Engineer: The target is the acid stress chaperone HdeB from Hyphomicrobiales: MKKIALALACAFVPLPAFADQIDLSTMTCAEFLQSDKTEMMLTLAWLDAYYKDVDAPPVIDTDKFVANAGKLGDYCAANPTIGLITATDELFGE

The starting design is a 94-residue minibinder: SIEENGRAFLEGTELIRDDVNAGIEGFKRLVSRIMNGELTREEAEAEIEKLAEAHRQIVERNRDKLTKPQRKHLQIFFQALIFLLKLLVEEVFN

Modelled complex:
């Protein structure tokens, strides 16, 4: 039961700024759900790359991408105050 | 591990931040043009392929600055953007 502290430290690594200066390390689930389509698409693409295995081929499993986006959307609707990175770690982290 | 994969991606985008931002601006501009009705389907599909090629050239131009895992993660990020643009085209034109 002692794994939690180390995983949380990695969840708060600063992310590079986008052109409109969105910092995903501080984005809440509510903010993600309220973002416009362009920003939501960027966020999903960023998260997909973040969790991709470095040893896997650089290809997109489109069915899995859509399913995971749906899971994140549902989780964030139920948990609007949780950080987006925390939510994705909970759903897709080990 | 998930943390190692995420770190490689974040480090790669910082090393070539300006080129990554240029690729993102190309994506944002194309989303806007598609959503505003500025393109036919054929024009949108052609612009998506031009953007995909521009994204591949960003990775190739920066090969010397990036590790193999960093290159794979950027490729996945850009491919996810292209996939999402293709979904947008189907949404707008169907």
């Amino acid at each position: 039961m002692k794994k939690i502290a180390l995983a949380l430290a990695c969840a708060f690594v600063p992310l590079p700024a986008f052109a409109d200066q969105i910092d995903l390390s501080t984005m809440t689930c509510a903010e993600f759900l309220q973002s416009d389509k362009t920003e939501m698409m960027l966020t999903l693409a960023w998260l997909d790359a973040y969790y991709k295995d470095v040893d896997a081929p650089p290809v997109i499993d489109t069915d899995k991408f859509v399913a995971n986006a749906g899971k994140l959307g549902d989780y964030c609707a139920a948990n609007p105050t949780i950080g987006l990175i925390t939510a994705t770690d909970e759903l897709f982290g080990e | 591990s998930i943390e190692e994969n995420g770190r490689a991606f974040l480090e790669g985008t910082e090393l070539i931040r300006d080129d990554v931002n240029a690729g993102i601006e190309g994506f944002k501009r194309l989303v806007s043009r598609i959503m505003n009705g500025e393109l036919t389907r054929e024009e949108a599909e052609a612009e998506i392929e031009k953007l995909a090629e521009a994204h591949r050239q960003i990775v190739e131009r920066n090969r010397d600055k990036l590790t193999k895992p960093q290159r794979k993660h950027l490729q996945i990020f850009f491919q996810a953007l292209i996939f999402l643009l293709k979904l947008l085209v189907e949404e707008v034109f169907n």

Where do they meet?

Analyst: Binder helices 1, 2 and 4 cover a largely hydrophobic helical surface of the target, including M41, L42, A45, W46, A49 and F65, and reach its loop from K52 to I60. All structures and effects described here are a structural model's predictions, plausible but unverified by measurement.

Engineer: Would L to Q at position 88, in helix 4, make a stronger or a weaker candidate?

Analyst: Neither; it seems equivalent in the predictions. The leucine only grazes target K37, whereas glutamine hydrogen-bonds to it and rests against target M41. The added contacts bring no evident advantage, so the starting design stays.

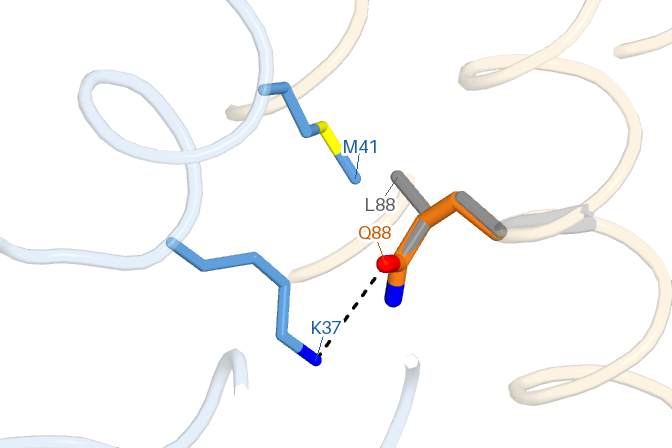
L to Q at position 88, with the old side chain gray, the new one orange, and target K37 and M41 blue. Only one of the repeated predictions is pictured each time, with dashes for its possible hydrogen bonds; the text follows the consensus of the predictions, so the two can differ.

Engineer: Rate E to I at position 3, in helix 1, together with L to A at position 81, in helix 4.

Analyst: Most likely neutral for predicted binding, so neither is kept. Binder E3 has no lasting contact, and isoleucine just brushes target Y50. Binder L81 lies against target L42 and A45, while alanine hardly reaches A45. Elsewhere, binder I76 gains target D48, and binder K28 loses its salt bridge to target E39. The replacements could be individually mild or could offset each other.

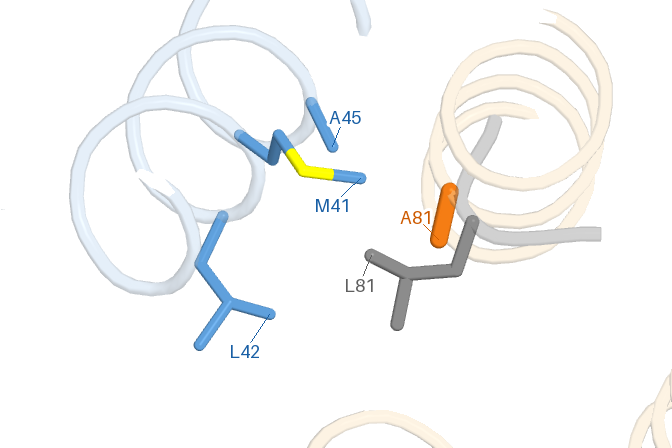
L to A at position 81, with target M41, L42 and A45.

Engineer: Is V to L at position 31, in helix 2, with L to F at position 84, in helix 4, an improvement or a regression?

Analyst: A predicted regression, and the pair is dropped. Binder V31 lightly touches target T38 and M41, and binder L84 sits against target M41 and F65. Enlarging both may crowd the space around M41, but the variant's placement is too uncertain for its contacts to explain the result.

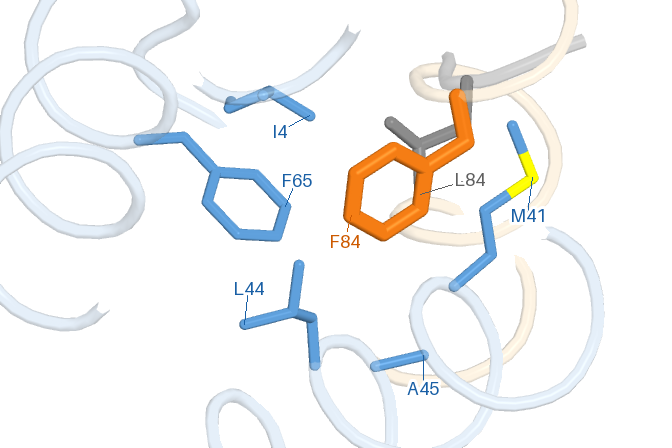
L to F at position 84, with target M41, L44, A45 and F65.

Engineer: Does F to Y at position 27, in helix 2, lose affinity?

Analyst: No, predicted affinity is preserved. Both rings contact target M41 and L42. Tyrosine also meets target T38 and hydrogen-bonds to its backbone, and binder R17 gains a hydrogen bond to target Q21. The hydroxyl's bond may merely repay the cost of taking it out of water. The binder keeps F27.

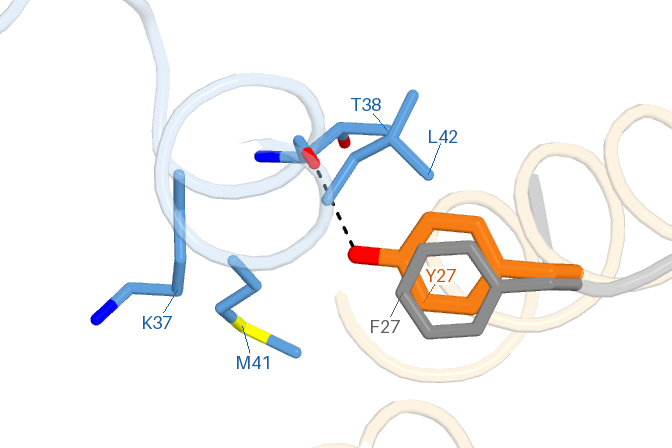
F to Y at position 27, with target K37, T38, M41 and L42.

Engineer: Can L to N at position 10, in helix 1, be regarded as beneficial?

Analyst: No, it is predicted to be inconsequential. Leucine leans on target W46, which the polar asparagine only skims, and the salt bridge from binder K28 to target E39 disappears. These contacts seem to tolerate some weakening, though the binder keeps L10.

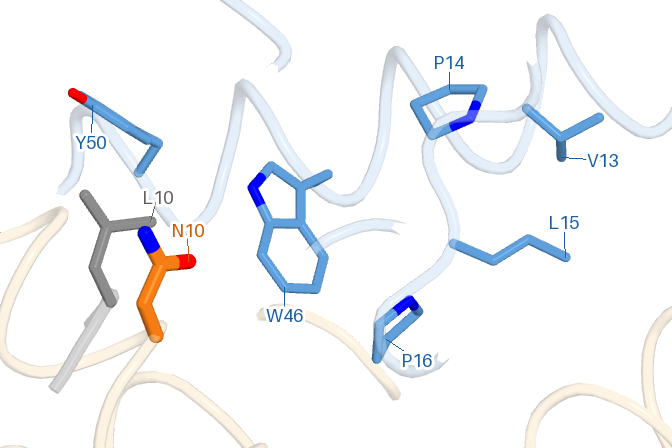
L to N at position 10, with target residues including W46 and Y50.

Engineer: I need a binder at least as good as the best design so far. Does I to T at position 2 with E to W at position 3, both in helix 1, clear that bar?

Analyst: Yes, and it is predicted to surpass it, so both are carried forward. Binder I2 rests against target Y50 and Y51, while E3 has no steady partner. Afterwards, threonine and tryptophan each just graze target Y50, and binder R17 gains a salt bridge to target D20. The local contacts do not readily explain the gain, and neither replacement can be credited alone.

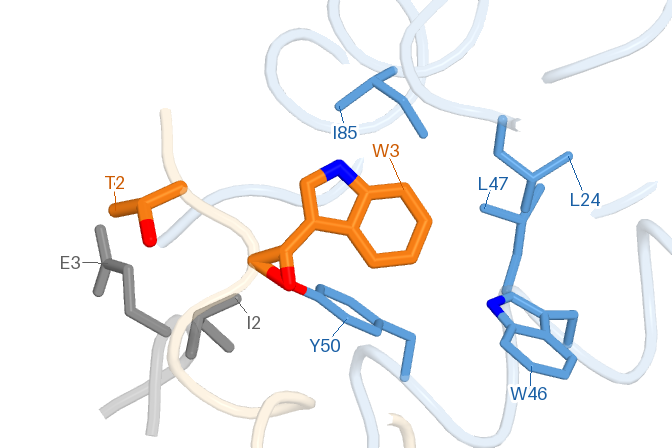
I to T at position 2 and E to W at position 3, with target residues including W46, L47 and Y50.

Engineer: Would H to A at position 73, in helix 4, make a stronger or a weaker candidate?

Analyst: Stronger, the predictions suggest, and it becomes the best design so far. Histidine contacts target V54, whereas alanine makes only faint contact with target A49. Binder N5 gains a hydrogen bond to the backbone of that same A49. Removing the ring may let neighboring residues settle better against the target.

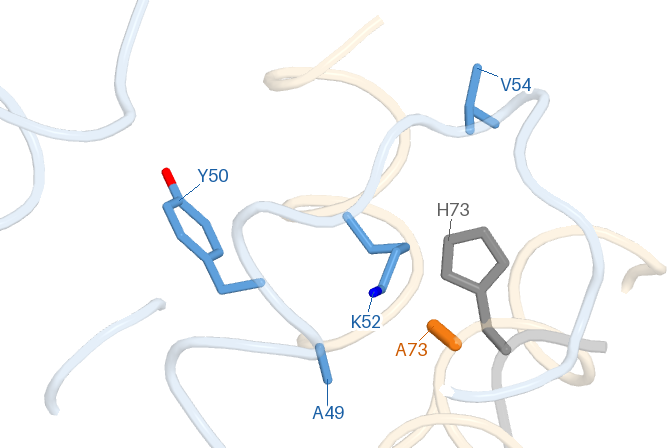
H to A at position 73, with target A49, Y50, K52 and V54.

Engineer: Rate N to Y at position 21, in helix 2, with E to Y at position 91, in helix 4.

Analyst: Most likely harmful to predicted binding, so neither stays. Binder N21 brushes target P16 and A17, and tyrosine sits more firmly on P16. Binder E91 forms a salt bridge with target K37, while tyrosine there finds no stable partner. Binder F9 also loses target Y50. Losing the charge pair is a plausible cause, but this step does not isolate it.

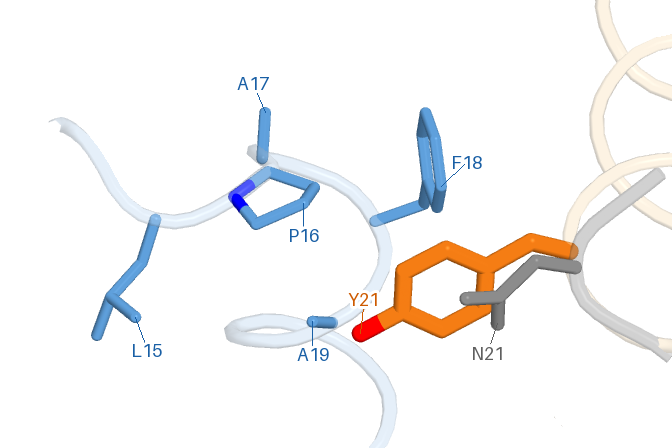
N to Y at position 21, with target L15 through A19.

Engineer: Is K to N at position 72, in helix 4, an improvement or a regression?

Analyst: A predicted improvement, and it is carried forward. Lysine hydrogen-bonds to the backbone of target V54 and A56 and contacts target P58; asparagine keeps only P58. Binder I76 gains target D48 and V59, while binder N5 loses its bond to target A49. The shorter, neutral side chain may let helix 4 fit the loop better, despite the lost hydrogen bonds.

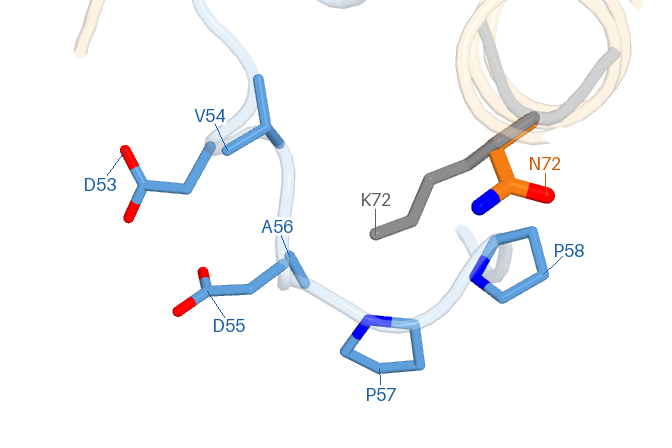
K to N at position 72, with target D53 through P58.

Engineer: Does F to L at position 83, in helix 4, lose affinity?

Analyst: Yes, predicted affinity falls, so phenylalanine stays. Its ring spans target I60, T62, F65 and V66, while leucine reaches only T62 and F65. Binder N5 also loses its hold on target K52, D53 and V54. This patch appears to need a broader hydrophobic surface than leucine offers.

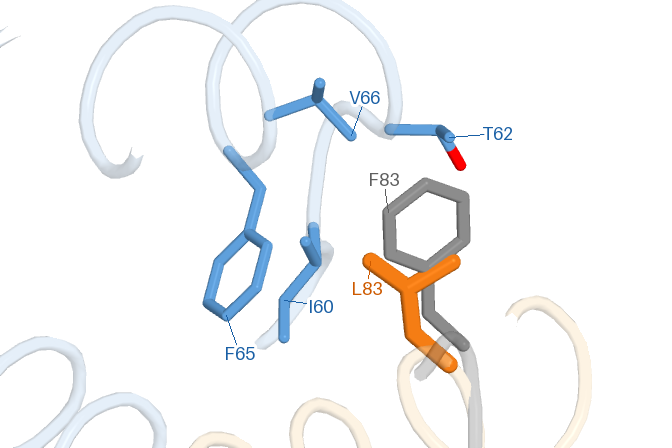
F to L at position 83, with target I60, T62, F65 and V66.

Engineer: Can T to H at position 2 with G to L at position 6, both in helix 1, be regarded as beneficial?

Analyst: No, the pair is predicted to be severely detrimental and is dropped. Binder T2 now contacts target Y51; histidine adds target Y50 and a hydrogen bond to the Y51 backbone. Binder G6 shares a backbone-to-backbone hydrogen bond with target Y50, which leucine trades for packing against target W46 and Y50. Binder F9, L10 and V31 lose target A49, W46 and M41, respectively. Leucine may wedge the backbones apart, though histidine could contribute.

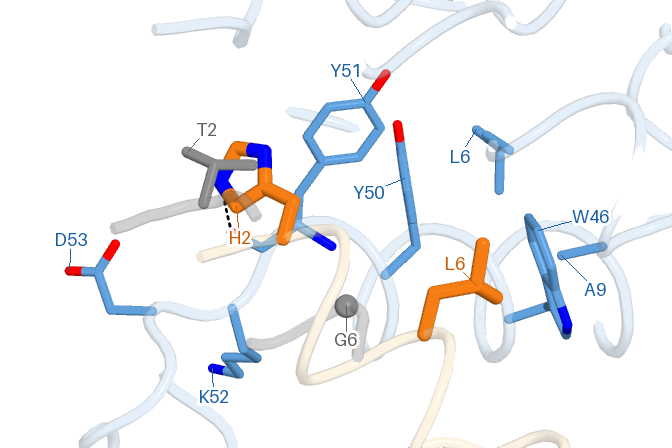
T to H at position 2 and G to L at position 6, with target residues including W46, Y50 and Y51.

Engineer: Does N to R at position 72, in helix 4, at least match the best design so far?

Analyst: No, it is predicted to fall short, so asparagine stays. Arginine keeps the contact with target P58 and adds a hydrogen bond to the backbone of target V54. However, binder N5, V31 and I76 lose target D53, M41 and D48, respectively. As with lysine, a long, positive side chain seems to bond to the loop at the expense of the wider fit.

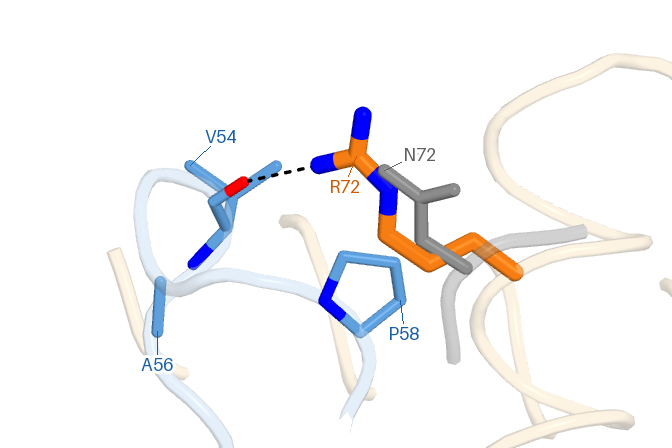
N to R at position 72, with target V54, A56 and P58.

Engineer: Would D to M at position 18 with F to N at position 27, both in helix 2, be stronger or weaker?

Analyst: Far weaker, by prediction, and neither is kept. Position 18 has no steady target contact either way. Binder F27 covers target M41 and L42, while asparagine scarcely reaches L42. Binder L85 picks up target M41, but binder I76 loses target D48 and V59. Since tyrosine is tolerated at 27, losing the ring is the likelier cause, though an effect of methionine cannot be excluded.

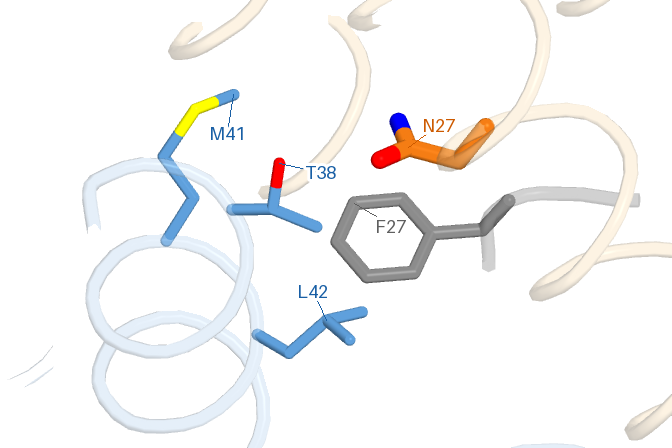
F to N at position 27, with target T38, M41 and L42.

Engineer: Rate I to Y at position 76 with F to R at position 83, both in helix 4.

Analyst: Very harmful, the predictions suggest, so both are dropped. Tyrosine keeps isoleucine's contacts with target D48, A49, K52, P58 and V59, adding I60 and a hydrogen bond to D48. Arginine retains only target I60, giving up T62, F65 and V66. Binder N5, V31 and F77 gain contacts, while binder K28 loses target L42. A charge on the mostly hydrophobic patch may be costly, consistent with leucine's poorer coverage there, but tyrosine's share is unknown.

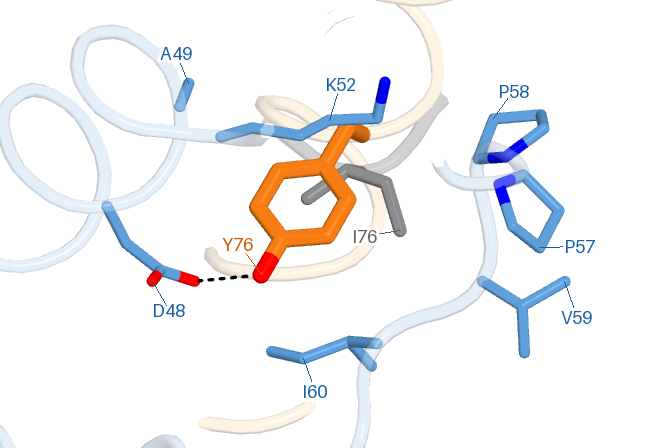
I to Y at position 76, with target D48, A49, K52 and P57 through I60.

Engineer: Is G to V at position 6, in helix 1, an improvement or a regression?

Analyst: A large predicted regression, so glycine stays. Valine presses against target Y50, but glycine's backbone hydrogen bond to that residue is gone. Binder L10 loses target W46, and binder I76 loses target D48 and V59. This lone replacement supports the inference from leucine: the close approach seems to leave no room for a bulky side chain.

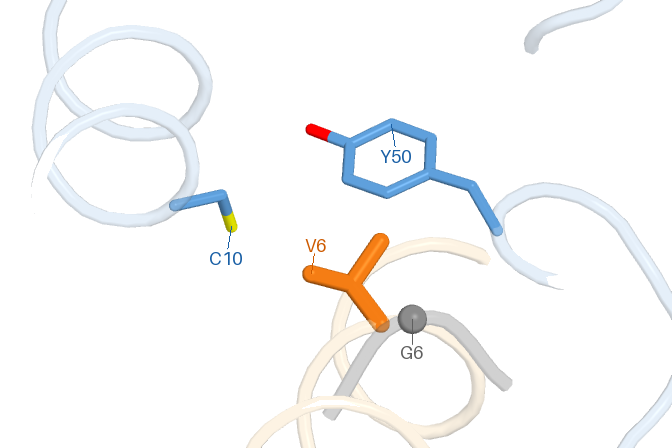
G to V at position 6, with target C10 and Y50.

Engineer: Does N to G at position 5, in helix 1, lose affinity?

Analyst: No, it gains a great deal of predicted affinity and is kept. Asparagine lies along target K52, D53 and V54, hydrogen-bonding to the backbone of K52 and V54. Glycine only skims these and target Y50. However, the backbone of binder S1 now hydrogen-bonds to target D53 and the V54 backbone, and binder T2 meets D53, although binder I76 loses target D48 and V59. Removing the side chain may let the binder's N-terminus lie closer to the loop.

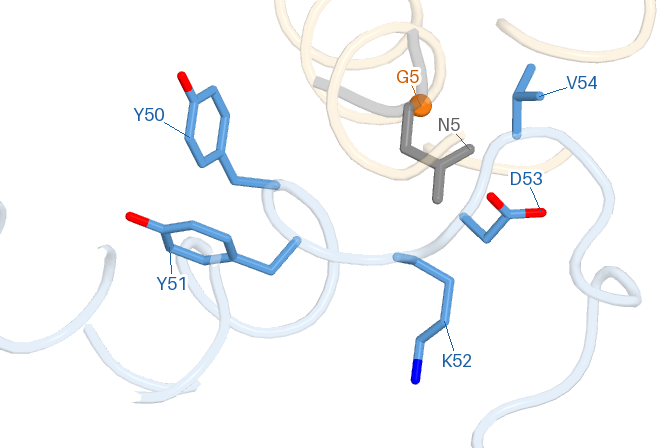
N to G at position 5, with target Y50 through V54.

Engineer: Which design is best overall?

Analyst: The one carrying I to T at position 2, E to W at 3, N to G at 5, K to N at 72 and H to A at 73. It is predicted to bind far better than the start, with a confidently modelled interface: STWEGGRAFLEGTELIRDDVNAGIEGFKRLVSRIMNGELTREEAEAEIEKLAEAHRQIVERNRDKLTKPQRNALQIFFQALIFLLKLLVEEVFN

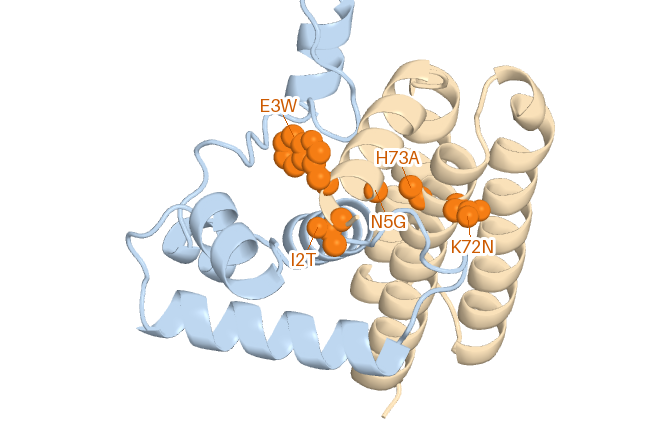
The whole final complex, with the target pale blue, the binder pale orange, and side chains that differ from the start as orange spheres.

Engineer: What does this target want from a binder?

Analyst: The predictions favor a hydrophobic center, with binder F83 over target I60, T62, F65 and V66, and probably an aromatic ring at binder position 27 beside target M41. Binder F9, I76, F77, A80 and L84 supply further nonpolar packing, and binder E91 pairs with target K37, though no step isolates their roles.

Near target Y50 and the following loop, the predictions favor small binder residues: glycine at 5 and 6, asparagine at 72 and alanine at 73. Binder T2 and W3 are supported only as a pair. The predictions disfavor bulk at 6, long positive side chains at 72, losing the ring at 83, and enlarging 31 and 84 together. Along this loop, room for a close approach appears to matter more than extra side-chain hydrogen bonds.